# Side-chain changes in a minibinder for JetD

The target was the Wadjet protein JetD C-terminal domain-containing protein from *Clostridium perfringens*.

Target sequence: MYLGDIDYEGIVIYESFYKYFSNKYNVKPFVNGYIKMIDKVEVLDFELPLTKDGQNRNIQDIFFANFNLAYKSRIHNILEDNLYIPQEILNIKDL

Starting minibinder: DNLPELIVVPVGTLDERLARAILRSAIREAREEGVTPLAKIPVEVKYIRRLARVVEEVLRDEGLNVSVSVDPKGEEYTVNAGGWMFIIMKHPN

Computed backbone of the complex, before any changes:
Amino acid sequence: MYLGDIDYEGIVIYESFYKYFSNKYNVKPFVNGYIKMIDKVEVLDFELPLTKDGQNRNIQDIFFANFNLAYKSRIHNILEDNLYIPQEILNIKDL
Amino acid sequence: DNLPELIVVPVGTLDERLARAILRSAIREAREEGVTPLAKIPVEVKYIRRLARVVEEVLRDEGLNVSVSVDPKGEEYTVNAGGWMFIIMKHPN
């Protein structure tokens, strides 16, 4: 399990909350935290781990709508390559 | 856009050091923007109390007066500080 990993399971959970609360609230994820994670991947040339087995992969465009085209494409490519961005990328030496 | 904003931060396994760092960053950013967040933080039941304590401690360290309330079933912690509200609750999946 993870804290703030960018993987299918985290996105599915967010989108489930969005669907439940979107009629009462303007629902958003913590976009700036995710942007910092994505930027760190490129800066550190970090080798991304394989997506864990058994994750629910039923994601929609709800999470991705919060990102511009460049970040959206980078996340999408990582997930389609069966990779994910682990939370510890933020917790390493240069946080 | 007439609806109030809700930030959703799903948490899987609790890493307290990382959670403190992320939360401090989010709080400082919100202060710079002049906003008071409403956040729901879904987490596994076994971590609810510990994460609520982390949230309380970080908010207090940032100089805020903090109050914590718990629902009668112990399944939802509300942490209030200076107009900010963080709701730590059980994970749906």
């Amino acid at each position: 399990m993870y804290l703030g990993d960018i993987d299918y399971e985290g996105i599915v959970i967010y989108e489930s909350f969005y669907k439940y609360f979107s009629n009462k609230y303007n629902v958003k994820p913590f976009v700036n935290g995710y942007i910092k994670m994505i930027d760190k991947v490129e800066v550190l040339d970090f080798e991304l781990p394989l997506t864990k087995d058994g994750q629910n992969r039923n994601i929609q465009d709800i999470f991705f709508a919060n990102f511009n085209l460049a970040y959206k494409s980078r996340i999408h490519n990582i997930l389609e390559d069966n990779l994910y961005i682990p939370q510890e990328i933020l917790n390493i030496k240069d946080l | 856009d007439n609806l109030p904003e809700l930030i959703v931060v799903p948490v899987g396994t609790l890493d307290e050091r990382l959670a403190r760092a992320i939360l401090r960053s989010a709080i400082r950013e919100a202060r710079e923007e002049g906003v008071t967040p409403l956040a729901k933080i879904p987490v596994e039941v076994k971590y609810i109390r510990r994460l609520a304590r982390v949230v309380e401690e970080v908010l207090r360290d940032e100089g805020l007066n903090v109050s914590v309330s718990v629902d009668p079933k112990g399944e939802e912690y509300t942490v209030n500080a200076g107009g900010w509200m963080f709701i730590i609750m059980k994970h749906p999946n």

Every structure and outcome described here was computed, and none was confirmed by experiment.

## Glu5Asp

With Glu5Asp installed, the mutant was predicted to bind about as well as the starting design. Glu5, in the binder's first strand, had formed a salt bridge with target Lys28, whereas the shorter aspartate only grazed target Asn26. The bridge therefore seemed dispensable, but the change brought no advantage and Glu5 stayed.

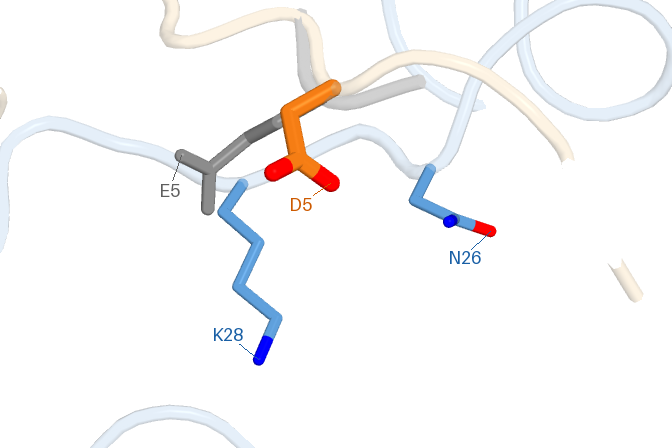
Glu5Asp, with the old side chain in gray, the new one in orange, and target Asn26 and Lys28 in blue. Here and below, any dashes link polar atoms that lie close in one sampled model; the text goes by what most predictions agree on, which may be fewer bonds.

## Asp15Leu

In the Asp15Leu mutant, predicted binding was far weaker than in the starting design. Asp15 lay in a binder loop without lasting target contact, yet the leucine mutant could not be placed reliably on the target. The contacts did not explain this loss, and the change was dropped.

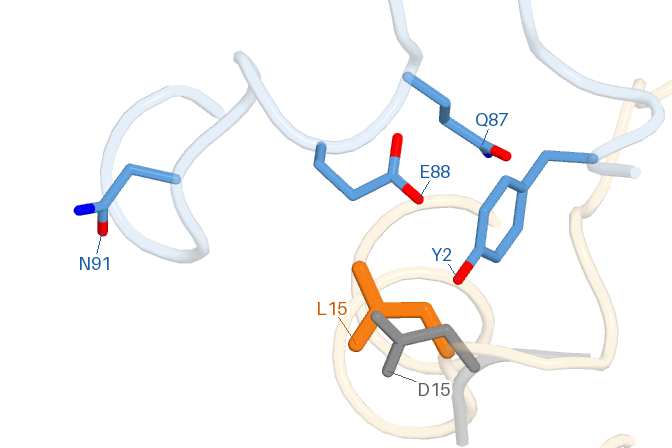
Asp15Leu, shown with target Tyr2, Gln87, Glu88 and Asn91.

## Leu3Val

The Leu3Val mutant greatly underperformed the starting design in the predictions. From its loop, binder Leu3 had rested against target Lys24 and Tyr25; with valine, no dependable binding arrangement emerged. The shorter side chain may have been unable to reach the tyrosine ring and the lysine's hydrocarbon stem. Leucine was retained.

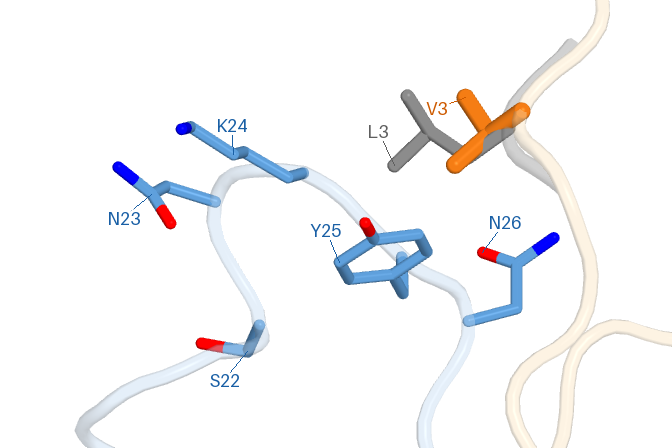
Leu3Val, shown with target residues Ser22 through Asn26.

## Thr13Trp

Modeling suggested that, upon Thr13Trp, the binder roughly retained its affinity. Its loop residue Thr13 had just brushed target Tyr2, and tryptophan found no consistent partner. A large aromatic ring apparently added nothing here, so the starting design remained the best design so far.

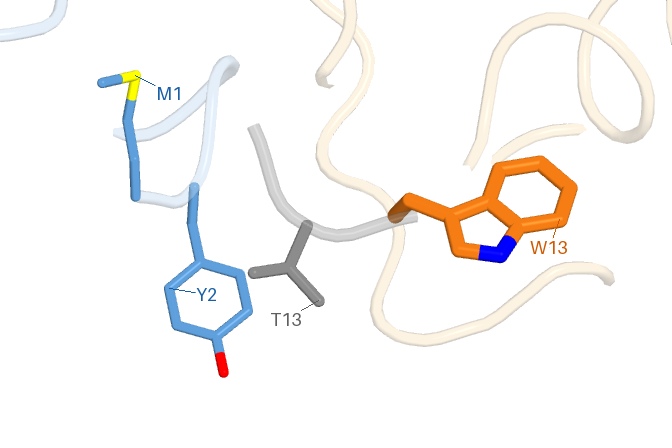
Thr13Trp, shown with target Met1 and Tyr2.

## Val8Met

With Val8Met installed, the mutant was predicted to be a far superior binder. In the binder's first strand, Val8 had contacted target Tyr14 and Phe17 and shared a backbone hydrogen bond with target Lys28. Methionine preserved these interactions, reached target Leu3 and added a backbone hydrogen bond with target Phe30. Its longer, flexible side chain probably filled this hydrophobic site more completely.

Elsewhere, binder Leu6 gained contact with target Phe17, binder Met89 shifted from target Phe17 to Phe21, and binder Pro92 met target Tyr20. This mutant became the best design so far, and Met8 was carried forward.

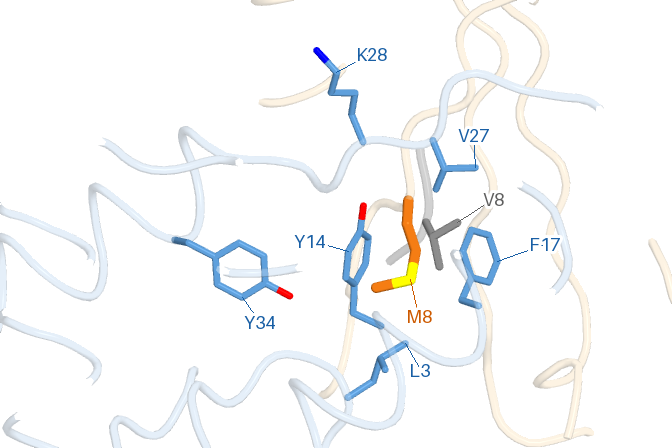
Val8Met, shown with target Leu3, Tyr14, Phe17 and Lys28.

## Pro10Val

In the Pro10Val mutant, modeled binding was much weaker than in the best design so far. Pro10, in the binder's first strand, had lain against target Leu3 and Tyr34. Valine kept the backbone hydrogen bond to target Gln87 and the contact with target Leu3, but exchanged target Tyr34 for Gly4. The loss of aromatic packing, or of proline's backbone restraint, may have been responsible. Proline stayed.

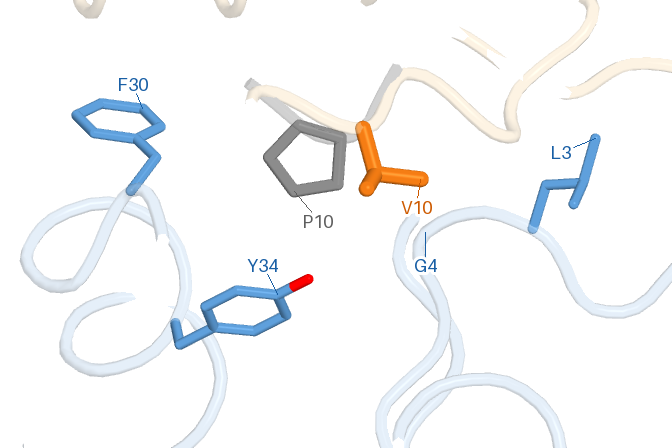
Pro10Val, shown with target Leu3, Gly4, Phe30 and Tyr34.

## Glu29Tyr

Assessed computationally, Glu29Tyr fell far short of the best design so far. Glu29, in the binder's first helix, had leaned on target Phe30. Although tyrosine can pack well with phenylalanine, this mutant's position on the target was uncertain. The ring may have been too bulky for the site, and the change was discarded.

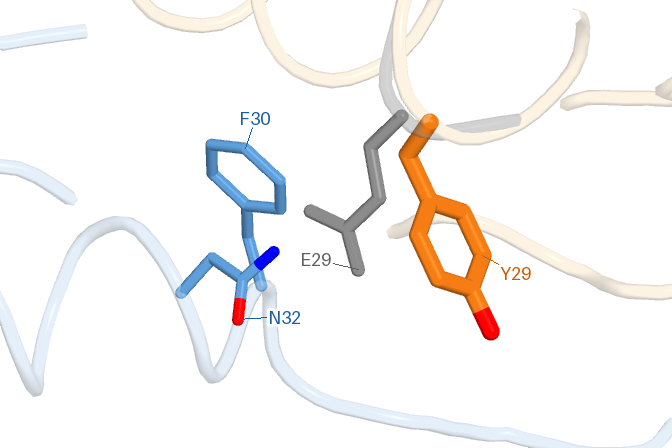
Glu29Tyr, shown with target Phe30 and Asn32.

## Glu5Ser

Modeling suggested that, upon Glu5Ser, the binder lost much of its affinity. In the Met8 design, binder Glu5 only skimmed target Asn26 and Lys28, yet serine left the complex poorly defined. Since aspartate had been tolerated, a negative charge near target Lys28 may have mattered even without a salt bridge, although the two changes were made in different backgrounds. Glutamate was kept.

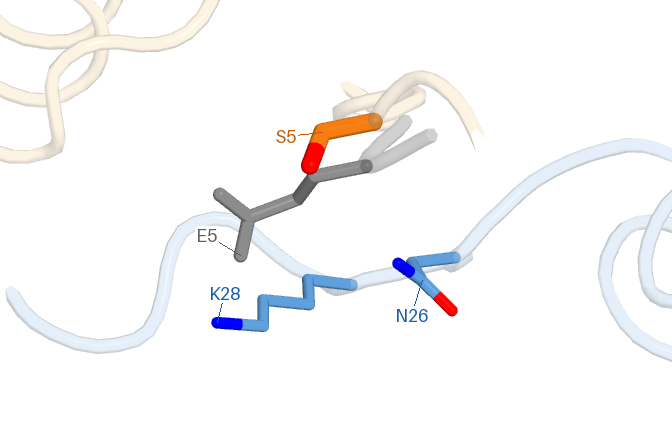
Glu5Ser, shown with target Asn26 and Lys28.

## Val9Leu

With Val9Leu installed, the mutant was predicted to be a far inferior binder. Val9 of the binder's first strand had made only glancing contact with target Phe30, and the leucine mutant had no reliable placement. Leucine is larger and less inclined to form strands, so it may have disturbed the segment that paired with the target. Valine remained.

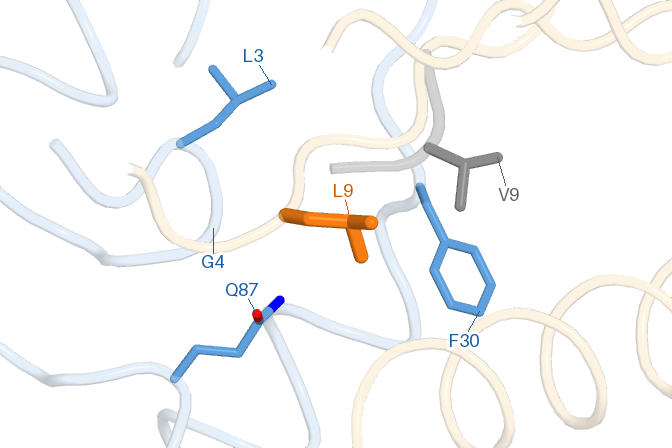
Val9Leu, laid onto the earlier design's pose, with target Leu3, Gly4, Phe30 and Gln87.

## Met8Arg

In the Met8Arg mutant, computed binding was far weaker than in the best design so far. Binder Met8 had nestled among target Leu3, Tyr14 and Phe17 while its backbone paired with target Lys28 and Phe30. Arginine gave no convincing complex. It is also long and flexible, but burying its charge among hydrophobic residues was probably too costly. Methionine was retained.

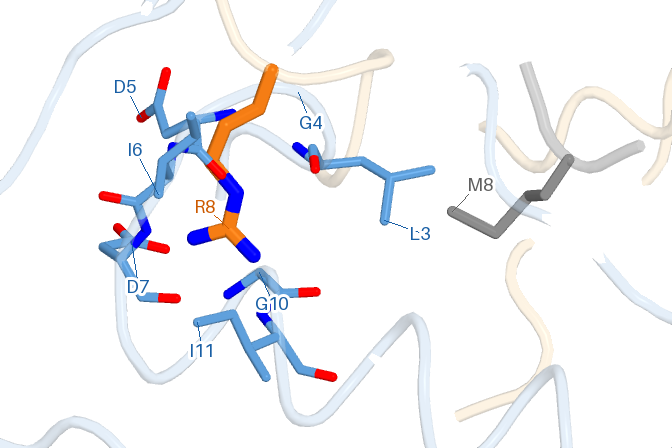
Met8Arg, laid onto the earlier design's pose, with target Leu3 through Asp7, Gly10 and Ile11.

## Val11Ala

The Val11Ala mutant underperformed the best design so far by a wide predicted margin. Val11, in the binder's first strand, had scarcely touched target Gln87, but with alanine the binding mode became uncertain. So faint a contact did not account for the loss; alanine's weaker preference for strands might have contributed. The change was dropped.

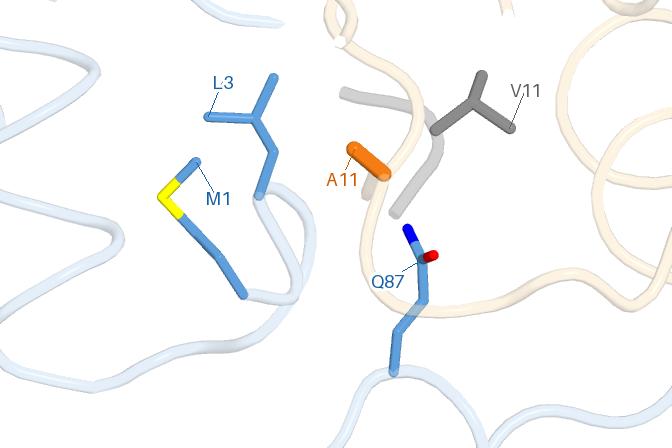
Val11Ala, laid onto the earlier design's pose, with target Met1, Leu3 and Gln87.

## Leu18Ile

Modeling suggested that Leu18Ile cost the binder a great deal of affinity. In the binder's first helix, Leu18 had packed against target Leu90, whereas isoleucine met the charged target Glu88. Binder Ser25 also lost target Leu95, while binder Pro10 gained target Gly4. Branching closer to the backbone may have spoiled the helix's fit against the target's leucines. Leu18 stayed.

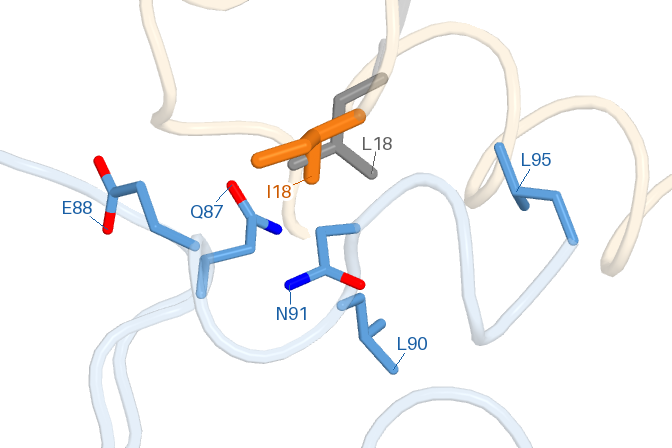
Leu18Ile, shown with target Glu88, Leu90 and Leu95.

## Glu44Met

With Glu44Met installed, the mutant was expected to be a much poorer binder. Glu44, in a binder loop, had made only marginal contact with target Met1, and the mutant could not be positioned with confidence. The contacts offered no clear reason, and glutamate was kept.

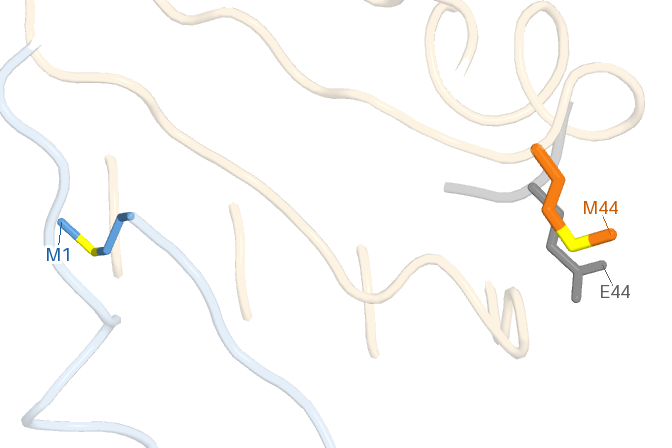
Glu44Met, shown with target Met1.

## Lys40Val

In the Lys40Val mutant, predicted binding was stronger than in the best design so far. Lys40, in the binder's second strand, had lain across target Phe17 and Phe21, whereas valine made no persistent target contact. Binder Val9, Pro10 and Pro37 gained packing against target Phe30, Gly4 and Tyr25, respectively. In exchange, binder Leu6 lost target Phe21, binder Pro10 lost target Tyr34, and binder Thr13 lost its backbone hydrogen bond to target Gln87.

The benefit was thus probably indirect: removing a charge beside aromatic rings, or favoring the strand conformation, may have let the binder settle better. The Val8Met/Lys40Val mutant became the best design so far.

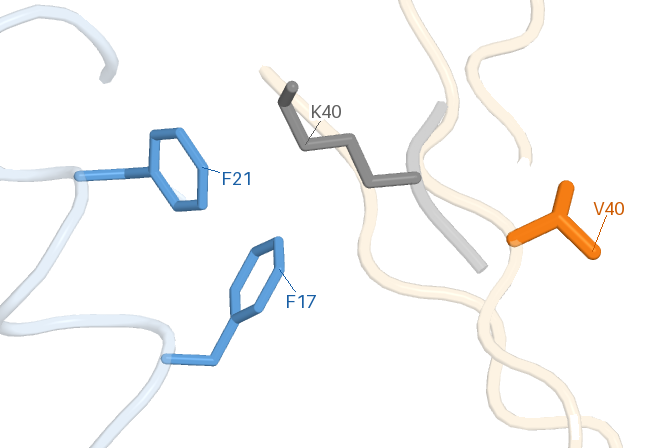
Lys40Val, shown with target Phe17 and Phe21.

## Val9Thr

Assessed computationally, Val9Thr performed far below the best design so far. Both valine and threonine at this binder strand position rested on target Phe30, although binder His91 lost contact with target Ser16 in the mutant. Threonine has nearly the shape of valine, so a hydroxyl in a nonpolar setting was a plausible cause. Together with Val9Leu, this suggested a need for both valine's shape and its hydrophobicity. Valine was retained.

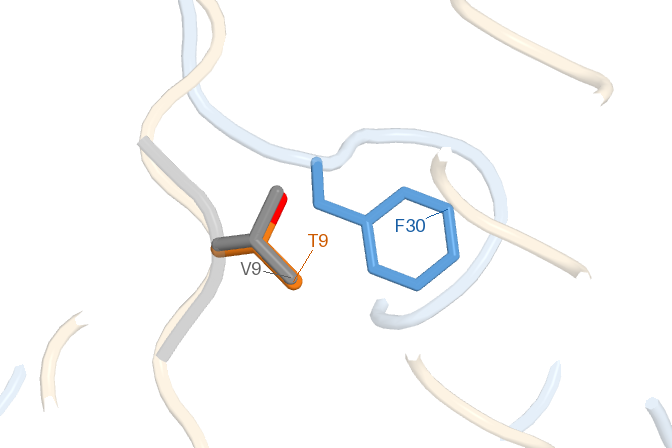
Val9Thr, shown with target Phe30.

## Leu6Phe

Modeling suggested that, upon Leu6Phe, the binder's affinity fell sharply. Leu6, in its first strand, had contacted target Phe17 and Tyr25 and formed backbone hydrogen bonds with target Asn26 and Lys28. Phenylalanine kept all of these and also reached target Phe21 and Val27, but binder Pro37 lost target Tyr25. The rigid ring may have crowded the interface even as it touched more residues. The change was discarded.

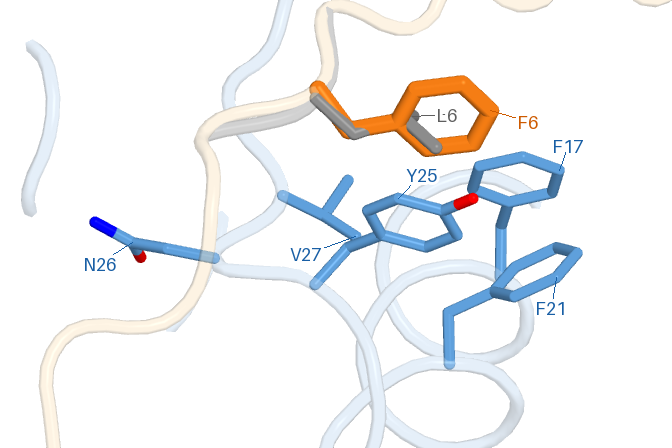
Leu6Phe, shown with target Phe17, Phe21, Tyr25 and Val27.

## Val8Met/Lys40Val

The best design overall carried Val8Met/Lys40Val and was predicted to bind far better than the starting design, with a confidently modeled interface.

Final sequence: DNLPELIMVPVGTLDERLARAILRSAIREAREEGVTPLAVIPVEVKYIRRLARVVEEVLRDEGLNVSVSVDPKGEEYTVNAGGWMFIIMKHPN

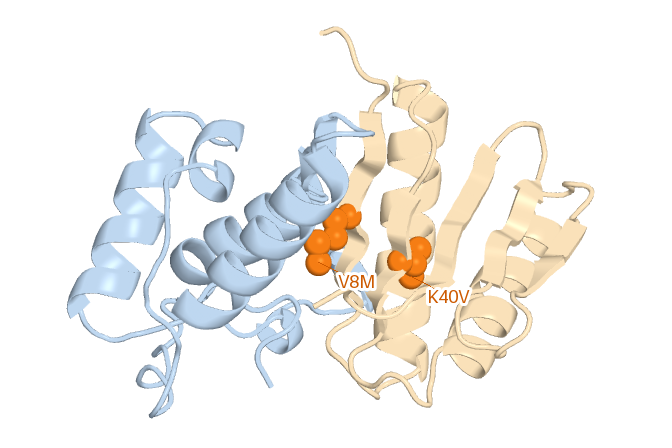
The whole Val8Met/Lys40Val complex, with the target in pale blue, the binder in pale orange and the changed side chains as orange spheres.

## What the target asked of a binder

The predictions favored a binder whose backbone at positions 4, 6 and 8 paired with target Asn26, Lys28 and Phe30, supported by closely fitted nonpolar side chains. Binder position 8 did best with long, flexible, uncharged methionine against target Tyr14 and Phe17. Around it, the preferred binder residues were Leu3 and Leu6 against target Tyr25, Val9 against target Phe30, and Pro10 against target Leu3.

Beyond that segment, the predictions favored binder Leu18 against target Leu90, and valine over lysine at binder position 40. Binder Met89, His91 and Pro92 also covered target Phe17, but were never varied.

The models argued against a charge at binder position 8, aromatic bulk at 6 or 29, added size or polarity at 9, altered branching at 18, and shorter side chains at 3 or 11. They also favored keeping acidic residues at binder positions 5, 15 and 44, where having little contact with the target did not make a residue safe to replace.